The target was the YCII-related domain-containing protein from Nocardia.

Target sequence: MAEWILFMHPPRDNFIATMTADERSAFAAHRDWLARLDAAGVLLAAGPTLGTVNTGVGIFTADDETTARRIIADEPVTSGGFMRGDLRSIQLGYLNPRNESGPAT

Starting minibinder sequence: MSVEEVLKKFGYTKEEFAEKVEEILEIAEESEEDDELWFYYYGLRSVYVELEENGLLSDEFIEEIRENIEKALEILLEKIR

Structure prediction before any mutation:
Amino acid sequence: MAEWILFMHPPRDNFIATMTADERSAFAAHRDWLARLDAAGVLLAAGPTLGTVNTGVGIFTADDETTARRIIADEPVTSGGFMRGDLRSIQLGYLNPRNESGPAT
Amino acid sequence: MSVEEVLKKFGYTKEEFAEKVEEILEIAEESEEDDELWFYYYGLRSVYVELEENGLLSDEFIEEIRENIEKALEILLEKIR
């Protein structure tokens, strides 16, 4: 099972803090898409970068590139034209449980 | 960069941001809607990170509202985990 990373490049700086209603709606659908990947057991990690540039990151498994591209074709934020998607193969050398932490650490 | 300049990048005056933090804190305490909680958490966290990276967490204005910012972030994170 190969590992893949989807980068979702934001349309502008400060994207999350300034999302329009249409963009927020697309992200609700994106969370549903993530939930489906998680239920299928293929989602390894997901989340945005913080600060003024909010690049989305999704890391998942798929047997080959054709399958990986089918999976990301259904991702609603990139397919809706709100963000630009960039798919790459990746090899995760480490994947550890997250340490418990507070919001300011 | 100044607090006003950082906040302007996110579309806020200082007054608007202080009011928004109070609104976000109320939402954090009262809401159970996952999409809303995630949106406000990552949005506020992004502003906080930008202020921190510019060395502005010790600014007089930010210090006045810092407890509210940090409390909102703590509650939001706890609910979305």

No experiment stands behind the structures or binding outcomes described here; all are computed predictions.

## Mutant 1: Ser46→Tyr

Ser46, in helix 3 of the binder, lay against the target's Gly51 and hydrogen-bonded to its Asn54. When the binder took on Ser46→Tyr, its predicted engagement with the target was impaired. The mutant could not be placed reliably on the target, perhaps because an aromatic ring needed more room than this loop offered. The starting design remained the incumbent, the best design so far.

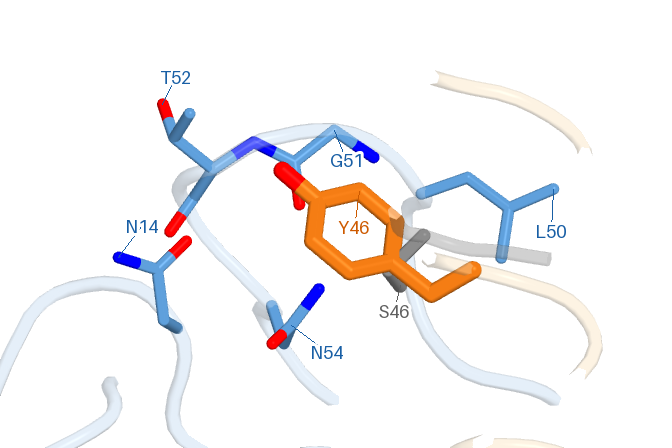
Ser46→Tyr, with the old side chain in gray, the new one in orange, and target residues including Gly51 and Asn54 in blue. Here and below, any dashes link polar atoms that lie close in one sampled model; the text follows the consensus of the predictions, so the two can differ.

## Mutant 2: Val49→Ser

One helical turn along, the binder's Val49 touched Leu50 and Gly51 in the same target loop. Predicted affinity for the Val49→Ser variant stayed about the same, and the swap was not kept. Serine still reached Leu50, though not Gly51, suggesting that this contact did not require a hydrophobic side chain.

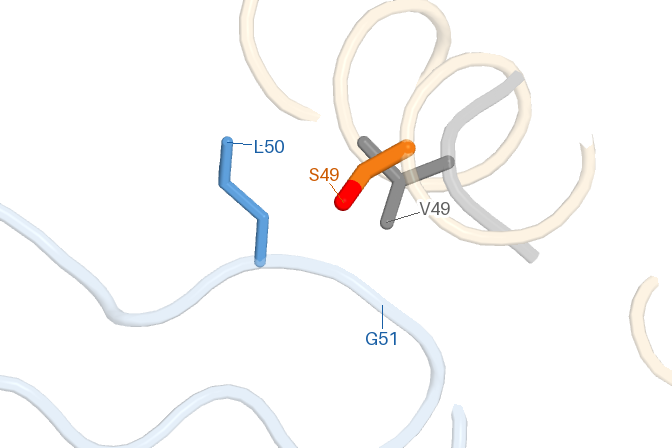
Val49→Ser beside the target's Leu50 and Gly51.

## Mutant 3: Phe39→Ile

Consider Phe39→Ile, which removed a helix 3 ring resting on the target's Met19 and Arg24. It improved modelled binding, and the mutant became the incumbent. Isoleucine touched Arg24 alone, and the binder's Asp35 lost contact with target Ala28. These losses did not explain the gain, although a compact, branched side chain may have fitted more comfortably than the ring.

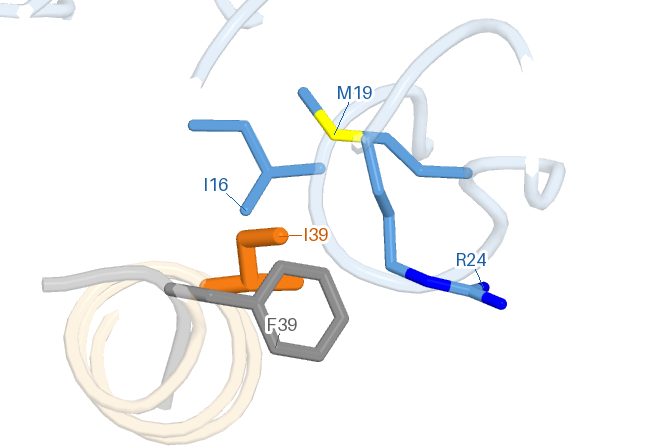
Phe39→Ile with the target's Ile16, Met19 and Arg24.

## Mutant 4: Ser46→Asn

In the new incumbent, Ser46 sat against target Gly51 and hydrogen-bonded both to its backbone and to target Asn54. With Ser46→Asn, the binder's expected engagement was severely impaired, and serine stayed. No dependable bound arrangement emerged. Asparagine can also form hydrogen bonds, but its longer side chain was apparently not accommodated in this version of the binder.

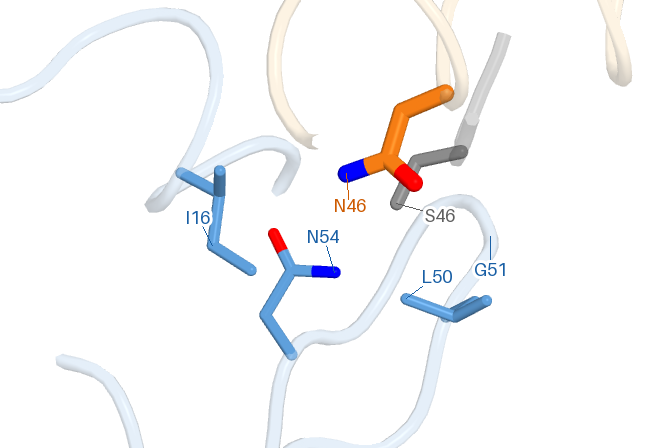
Ser46→Asn among the target's Ile16, Leu50, Gly51 and Asn54.

## Mutant 5: Arg45→Lys

Arg45, in binder helix 3, leaned on the target's Leu50. Computed affinity for the Arg45→Lys variant was essentially unchanged, so the incumbent stood. Lysine made the same contact. Both residues carry a positive charge at the end of a hydrocarbon stem, and either stem probably served to cover the leucine.

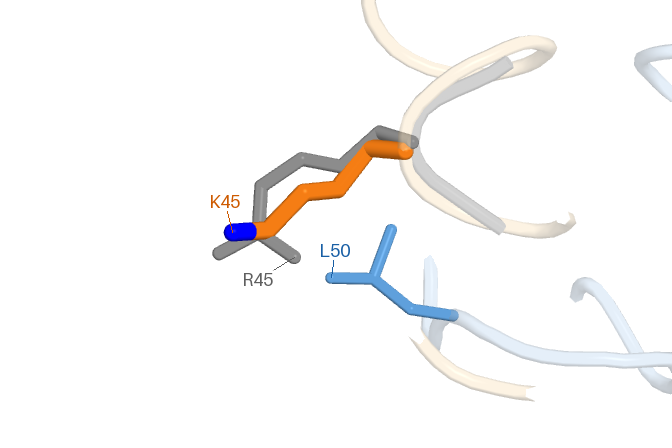
Arg45→Lys next to the target's Leu50.

## Mutant 6: Gly43→Thr

Take Gly43→Thr, at a helix 3 position that only grazed the target's Ile16 and Ala17. This swap greatly improved predicted binding and joined Ile39 in the incumbent. Threonine settled against Ala17. Elsewhere, binder Tyr42 gained contact with target Leu50 and binder Glu50 with target Gly51, while binder Phe10 ceased to rest on target Asn14. The added side chain plausibly filled a gap, and replacing flexible glycine may also have steadied the helix.

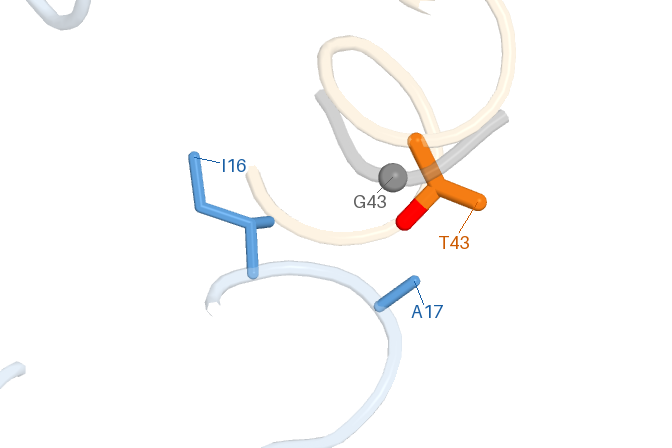
Gly43→Thr with the target's Ile16 and Ala17.

## Mutant 7: Ile39→Phe

The binder's Ile39 now touched the target's Ile16, Met19 and Arg24. When the binder took on the reversal Ile39→Phe, its modelled engagement was greatly impaired, and isoleucine was retained. The ring met Met19 and Arg24 but missed Ile16, and among other changes the salt bridge from binder Glu36 to Arg24 disappeared. Phenylalanine may have disturbed both the local packing and the neighboring charge pair.

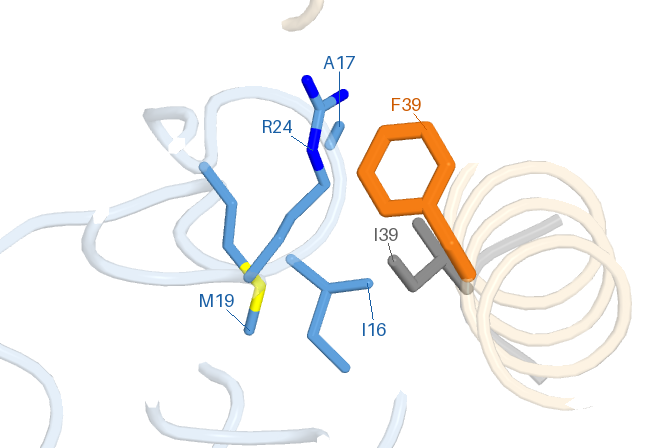
Ile39→Phe among the target's Ile16, Ala17, Met19 and Arg24.

## Mutant 8: Ser46→Arg

The binder's Ser46 still hydrogen-bonded to target Asn54 and the backbone of target Gly51. Predicted affinity for the Ser46→Arg variant fell steeply, and the swap was discarded. Its position on the target was uncertain. A long, charged side chain was probably too much for a site where the helix approached the target's backbone so closely.

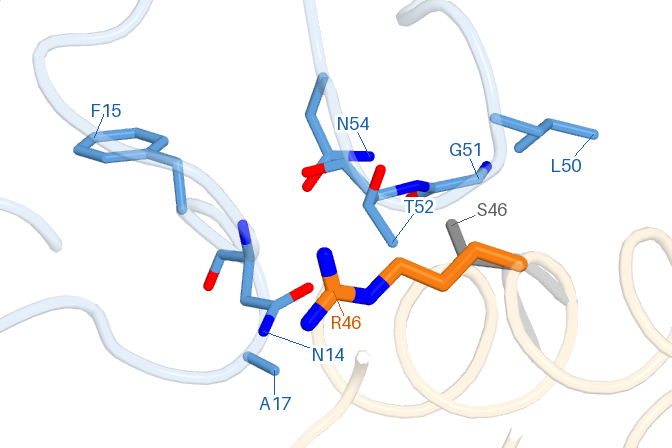
Ser46→Arg laid onto the earlier design's pose, with target residues including Leu50, Gly51, Thr52 and Asn54.

## Mutant 9: Tyr42→Arg

Consider Tyr42→Arg, which replaced a helix 3 ring nestled against the target's Ile16, Pro48 and Leu50. It made computed binding much worse and was dropped. No trustworthy complex was obtained. Those target residues form a nonpolar patch, which likely suited a broad aromatic face far better than a charge that prefers water.

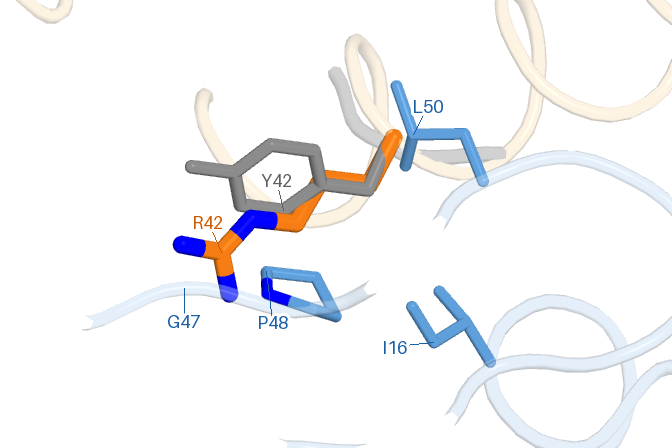
Tyr42→Arg with the target's Ile16, Gly47, Pro48 and Leu50.

## Mutant 10: Val49→Glu

The incumbent's Val49 touched only Leu50 of the target. With Val49→Glu, the binder's expected engagement was roughly preserved, and valine stayed. Glutamate kept that contact, although binder Ser46 lost its hydrogen bond to target Asn54 and binder Glu50 parted from target Gly51. Together with the serine result, this suggested a tolerant position where a polar group could remain exposed to water.

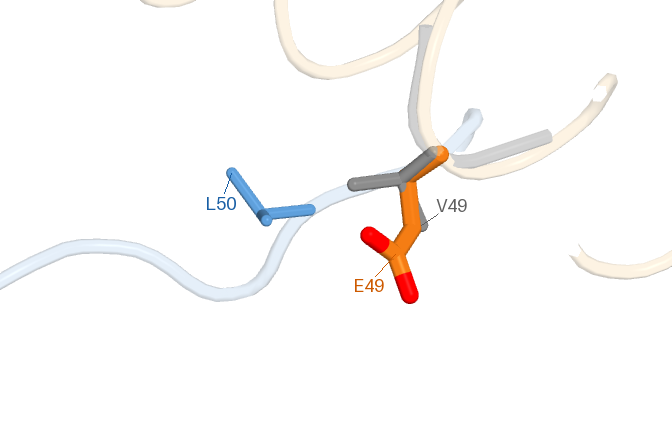
Val49→Glu beside the target's Leu50.

## Mutant 11: Trp38→Phe

Trp38, in binder helix 3, spanned the target's Ile16, Met19, Phe27 and Arg31. Modelled affinity for the Trp38→Phe variant went down, leaving the incumbent in place. Phenylalanine held Phe27 and Arg31 but no longer reached Ile16 or Met19, and the binder's Glu36 lost its salt bridge. Contacts gained elsewhere apparently could not make up for the smaller ring's shorter reach.

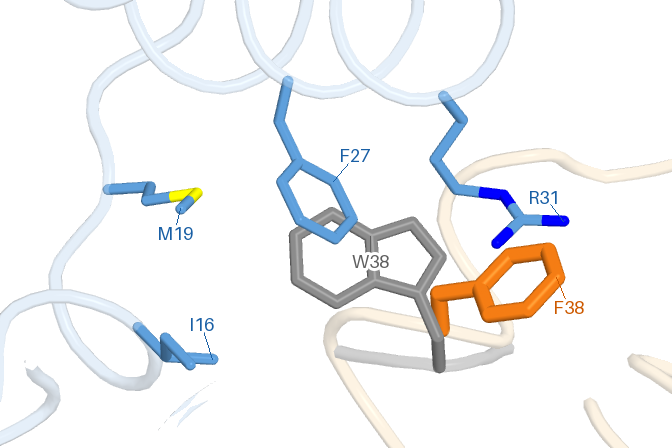
Trp38→Phe among the target's Ile16, Met19, Phe27 and Arg31.

## Mutant 12: Glu36→Gln

Glu36, in the binder loop before helix 3, formed a salt bridge with the target's Arg24. When the binder took on Glu36→Gln, its predicted engagement was impaired, and the swap was rejected. Glutamine only brushed the arginine. Because it has nearly the shape of glutamate but is neutral, the comparison pointed to the negative charge as the useful feature.

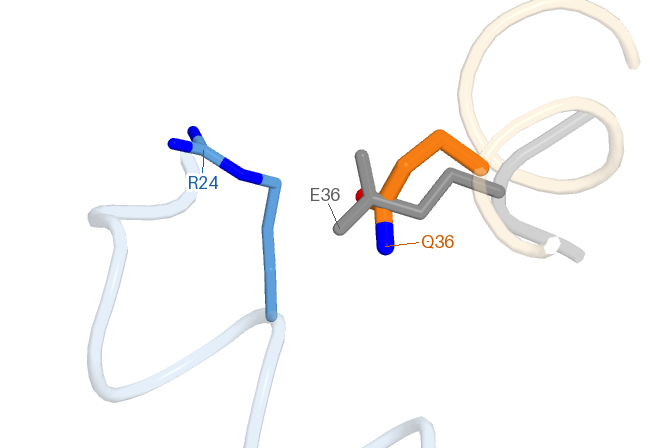
Glu36→Gln next to the target's Arg24.

## Mutant 13: Glu36→Tyr

The same binder glutamate, paired with target Arg24, was next exchanged for an aromatic residue. Computed affinity for the Glu36→Tyr variant dropped sharply, so glutamate remained. The mutant had no well-defined placement on the target. Tyrosine removed the charge as glutamine had, and its added bulk may account for the heavier penalty.

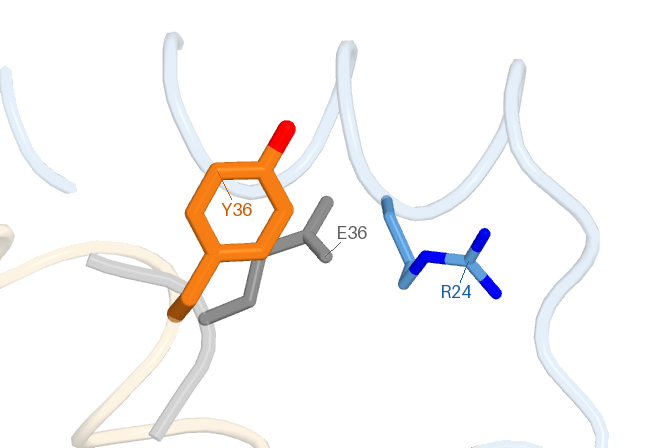
Glu36→Tyr with the target's Arg24.

## Mutant 14: Trp38→Leu

Take Trp38→Leu, which put an aliphatic side chain where the binder's indole had covered target Ile16, Met19, Phe27 and Arg31. It worsened predicted binding and was not carried forward. Leucine retained only Phe27 and Arg31, and the binder shifted on the target. Among the resulting changes, binder Asp35 gained a salt bridge to Arg31, while binder Tyr42 left target Leu50. Leucine was hydrophobic but seemingly too small to span the patch.

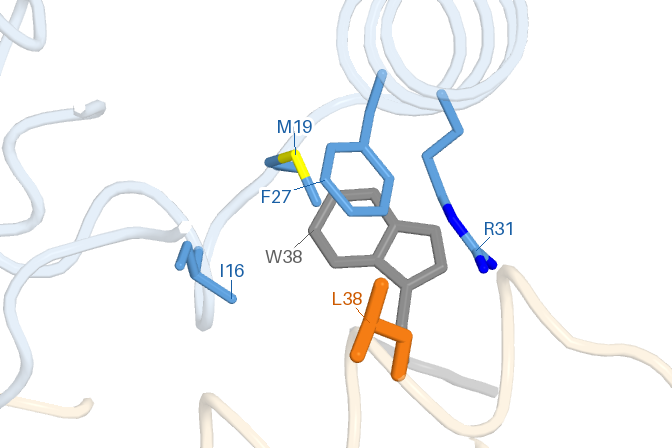
Trp38→Leu with the target's Ile16, Met19, Phe27 and Arg31.

## Mutant 15: Trp38→Tyr

The incumbent's Trp38 still stretched from target Ile16 and Met19 across to Phe27 and Arg31. With Trp38→Tyr, the binder's modelled engagement was impaired, and tryptophan was kept. Tyrosine touched only Arg31, and binder Tyr42 again lost target Leu50. All three replacements had given up Ile16 and Met19, suggesting that the breadth of the fused rings mattered more than aromatic character alone.

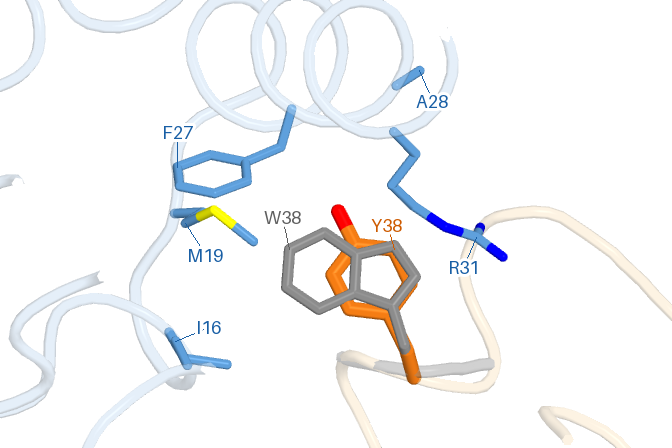
Trp38→Tyr among the target's Ile16, Met19, Phe27, Ala28 and Arg31.

## Mutant 16: Ser46→Asn

The binder's Ser46 lay against target Gly51, hydrogen-bonding to its backbone and to target Asn54. Predicted affinity for the Ser46→Asn variant went up this time, and it became the incumbent, carrying Ile39, Thr43 and Asn46. Asparagine preserved the serine's interactions and also reached target Leu50. A backbone hydrogen bond to target Asn14 passed from binder Lys9 to Phe10.

The only sequence difference from mutant 4 was threonine in place of glycine at binder position 43. Thr43 may have seated the helix so that the longer amide could fit. A swap's value can thus depend on the residues already around it.

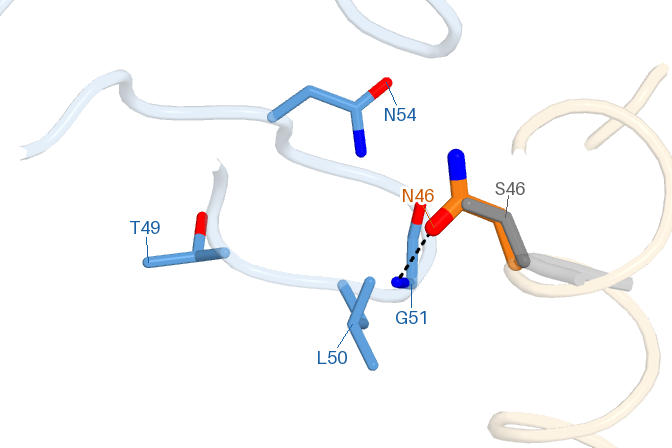
Ser46→Asn with the target's Thr49, Leu50, Gly51 and Asn54.

## Mutant 17: Ile39→Leu

Consider Ile39→Leu, an exchange of isomers at a binder position then touching target Met19 and Arg24. It greatly worsened computed binding and was set aside. Leucine kept Arg24 but traded Met19 for target Ile16, while binder Trp38 lost its own contact with Ile16. Moving the branch one carbon farther from the backbone may have disrupted how the two binder neighbors shared this surface.

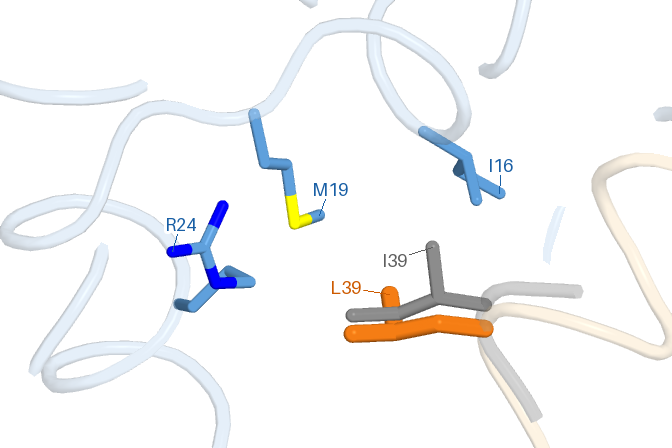
Ile39→Leu beside the target's Ile16, Met19 and Arg24.

## Mutant 18: Glu50→Ala

Glu50, in binder helix 3, rested on the target's Gly51 and Thr52 and hydrogen-bonded to the Thr52 backbone. When the binder took on Glu50→Ala, its expected engagement was impaired, and the incumbent held. Alanine made no lasting contact with the target. Its methyl group cannot hydrogen-bond and was presumably too short to reach the loop.

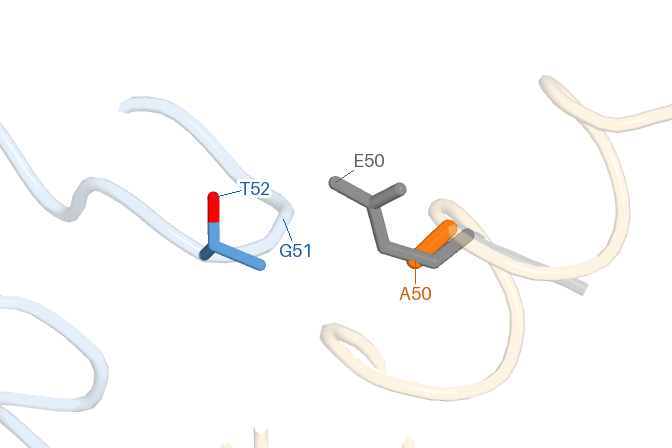
Glu50→Ala with the target's Gly51 and Thr52.

## Mutant 19: Ile39→Phe

With Asn46 in place, the binder's Ile39 lay against target Met19 and Arg24. Modelled affinity for the Ile39→Phe variant fell by a large margin, and isoleucine stayed. Like leucine, the ring touched target Ile16 and Arg24, while binder Trp38 lost Ile16. Isoleucine had outperformed phenylalanine in every background tested and had also beaten its own isomer, so the position appeared to select for shape as well as size.

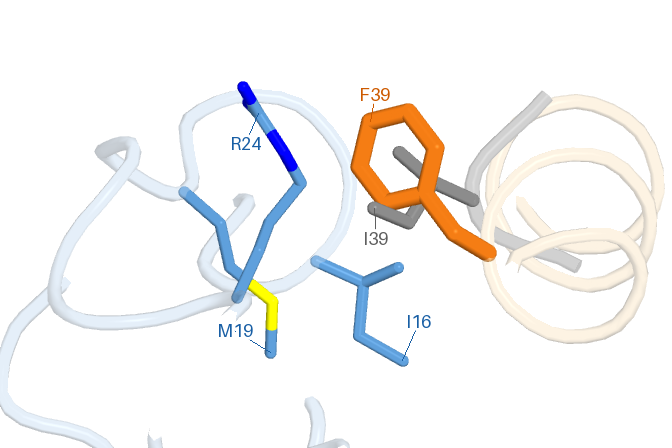
Ile39→Phe beside the target's Ile16, Met19 and Arg24.

## The final design

The best design was mutant 16, Phe39→Ile/Gly43→Thr/Ser46→Asn. Its predicted binding was far better than that of the starting design, and its interface was modelled with confidence.

Final sequence: MSVEEVLKKFGYTKEEFAEKVEEILEIAEESEEDDELWIYYYTLRNVYVELEENGLLSDEFIEEIRENIEKALEILLEKIR

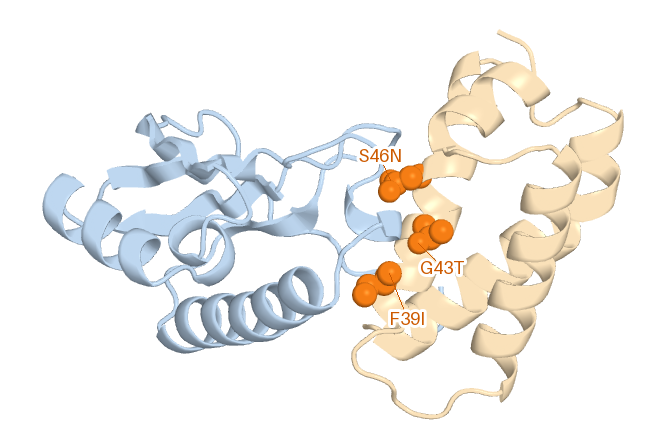
The whole final complex, with the target in pale blue, the binder in pale orange, and side chains that differ from the start as orange spheres.

## What the target wants from a binder

The predictions favored an interface carried by binder helix 3 and the loop before it. They preferred tryptophan at position 38 to span target Ile16, Met19, Phe27 and Arg31, isoleucine at 39 against target Met19 and Arg24, and tyrosine at 42 over target Ile16, Pro48 and Leu50. Threonine at 43, facing target Ala17, gave the largest predicted gain of any single swap.

Around this core they favored well-placed polar groups: a negative charge at binder position 36 for target Arg24, and asparagine at 46 and glutamate at 50 to hydrogen-bond with the target loop running from Gly51 to Asn54. Asparagine was preferred only alongside Thr43; with glycine there, serine did much better. Binder positions 45 and 49 tolerated the swaps tried.

The predictions argued against smaller side chains at binder position 38, leucine or phenylalanine at 39, arginine at 42, and bulky residues at 46. They also disfavored removing the charge at 36 or trimming position 50 to alanine.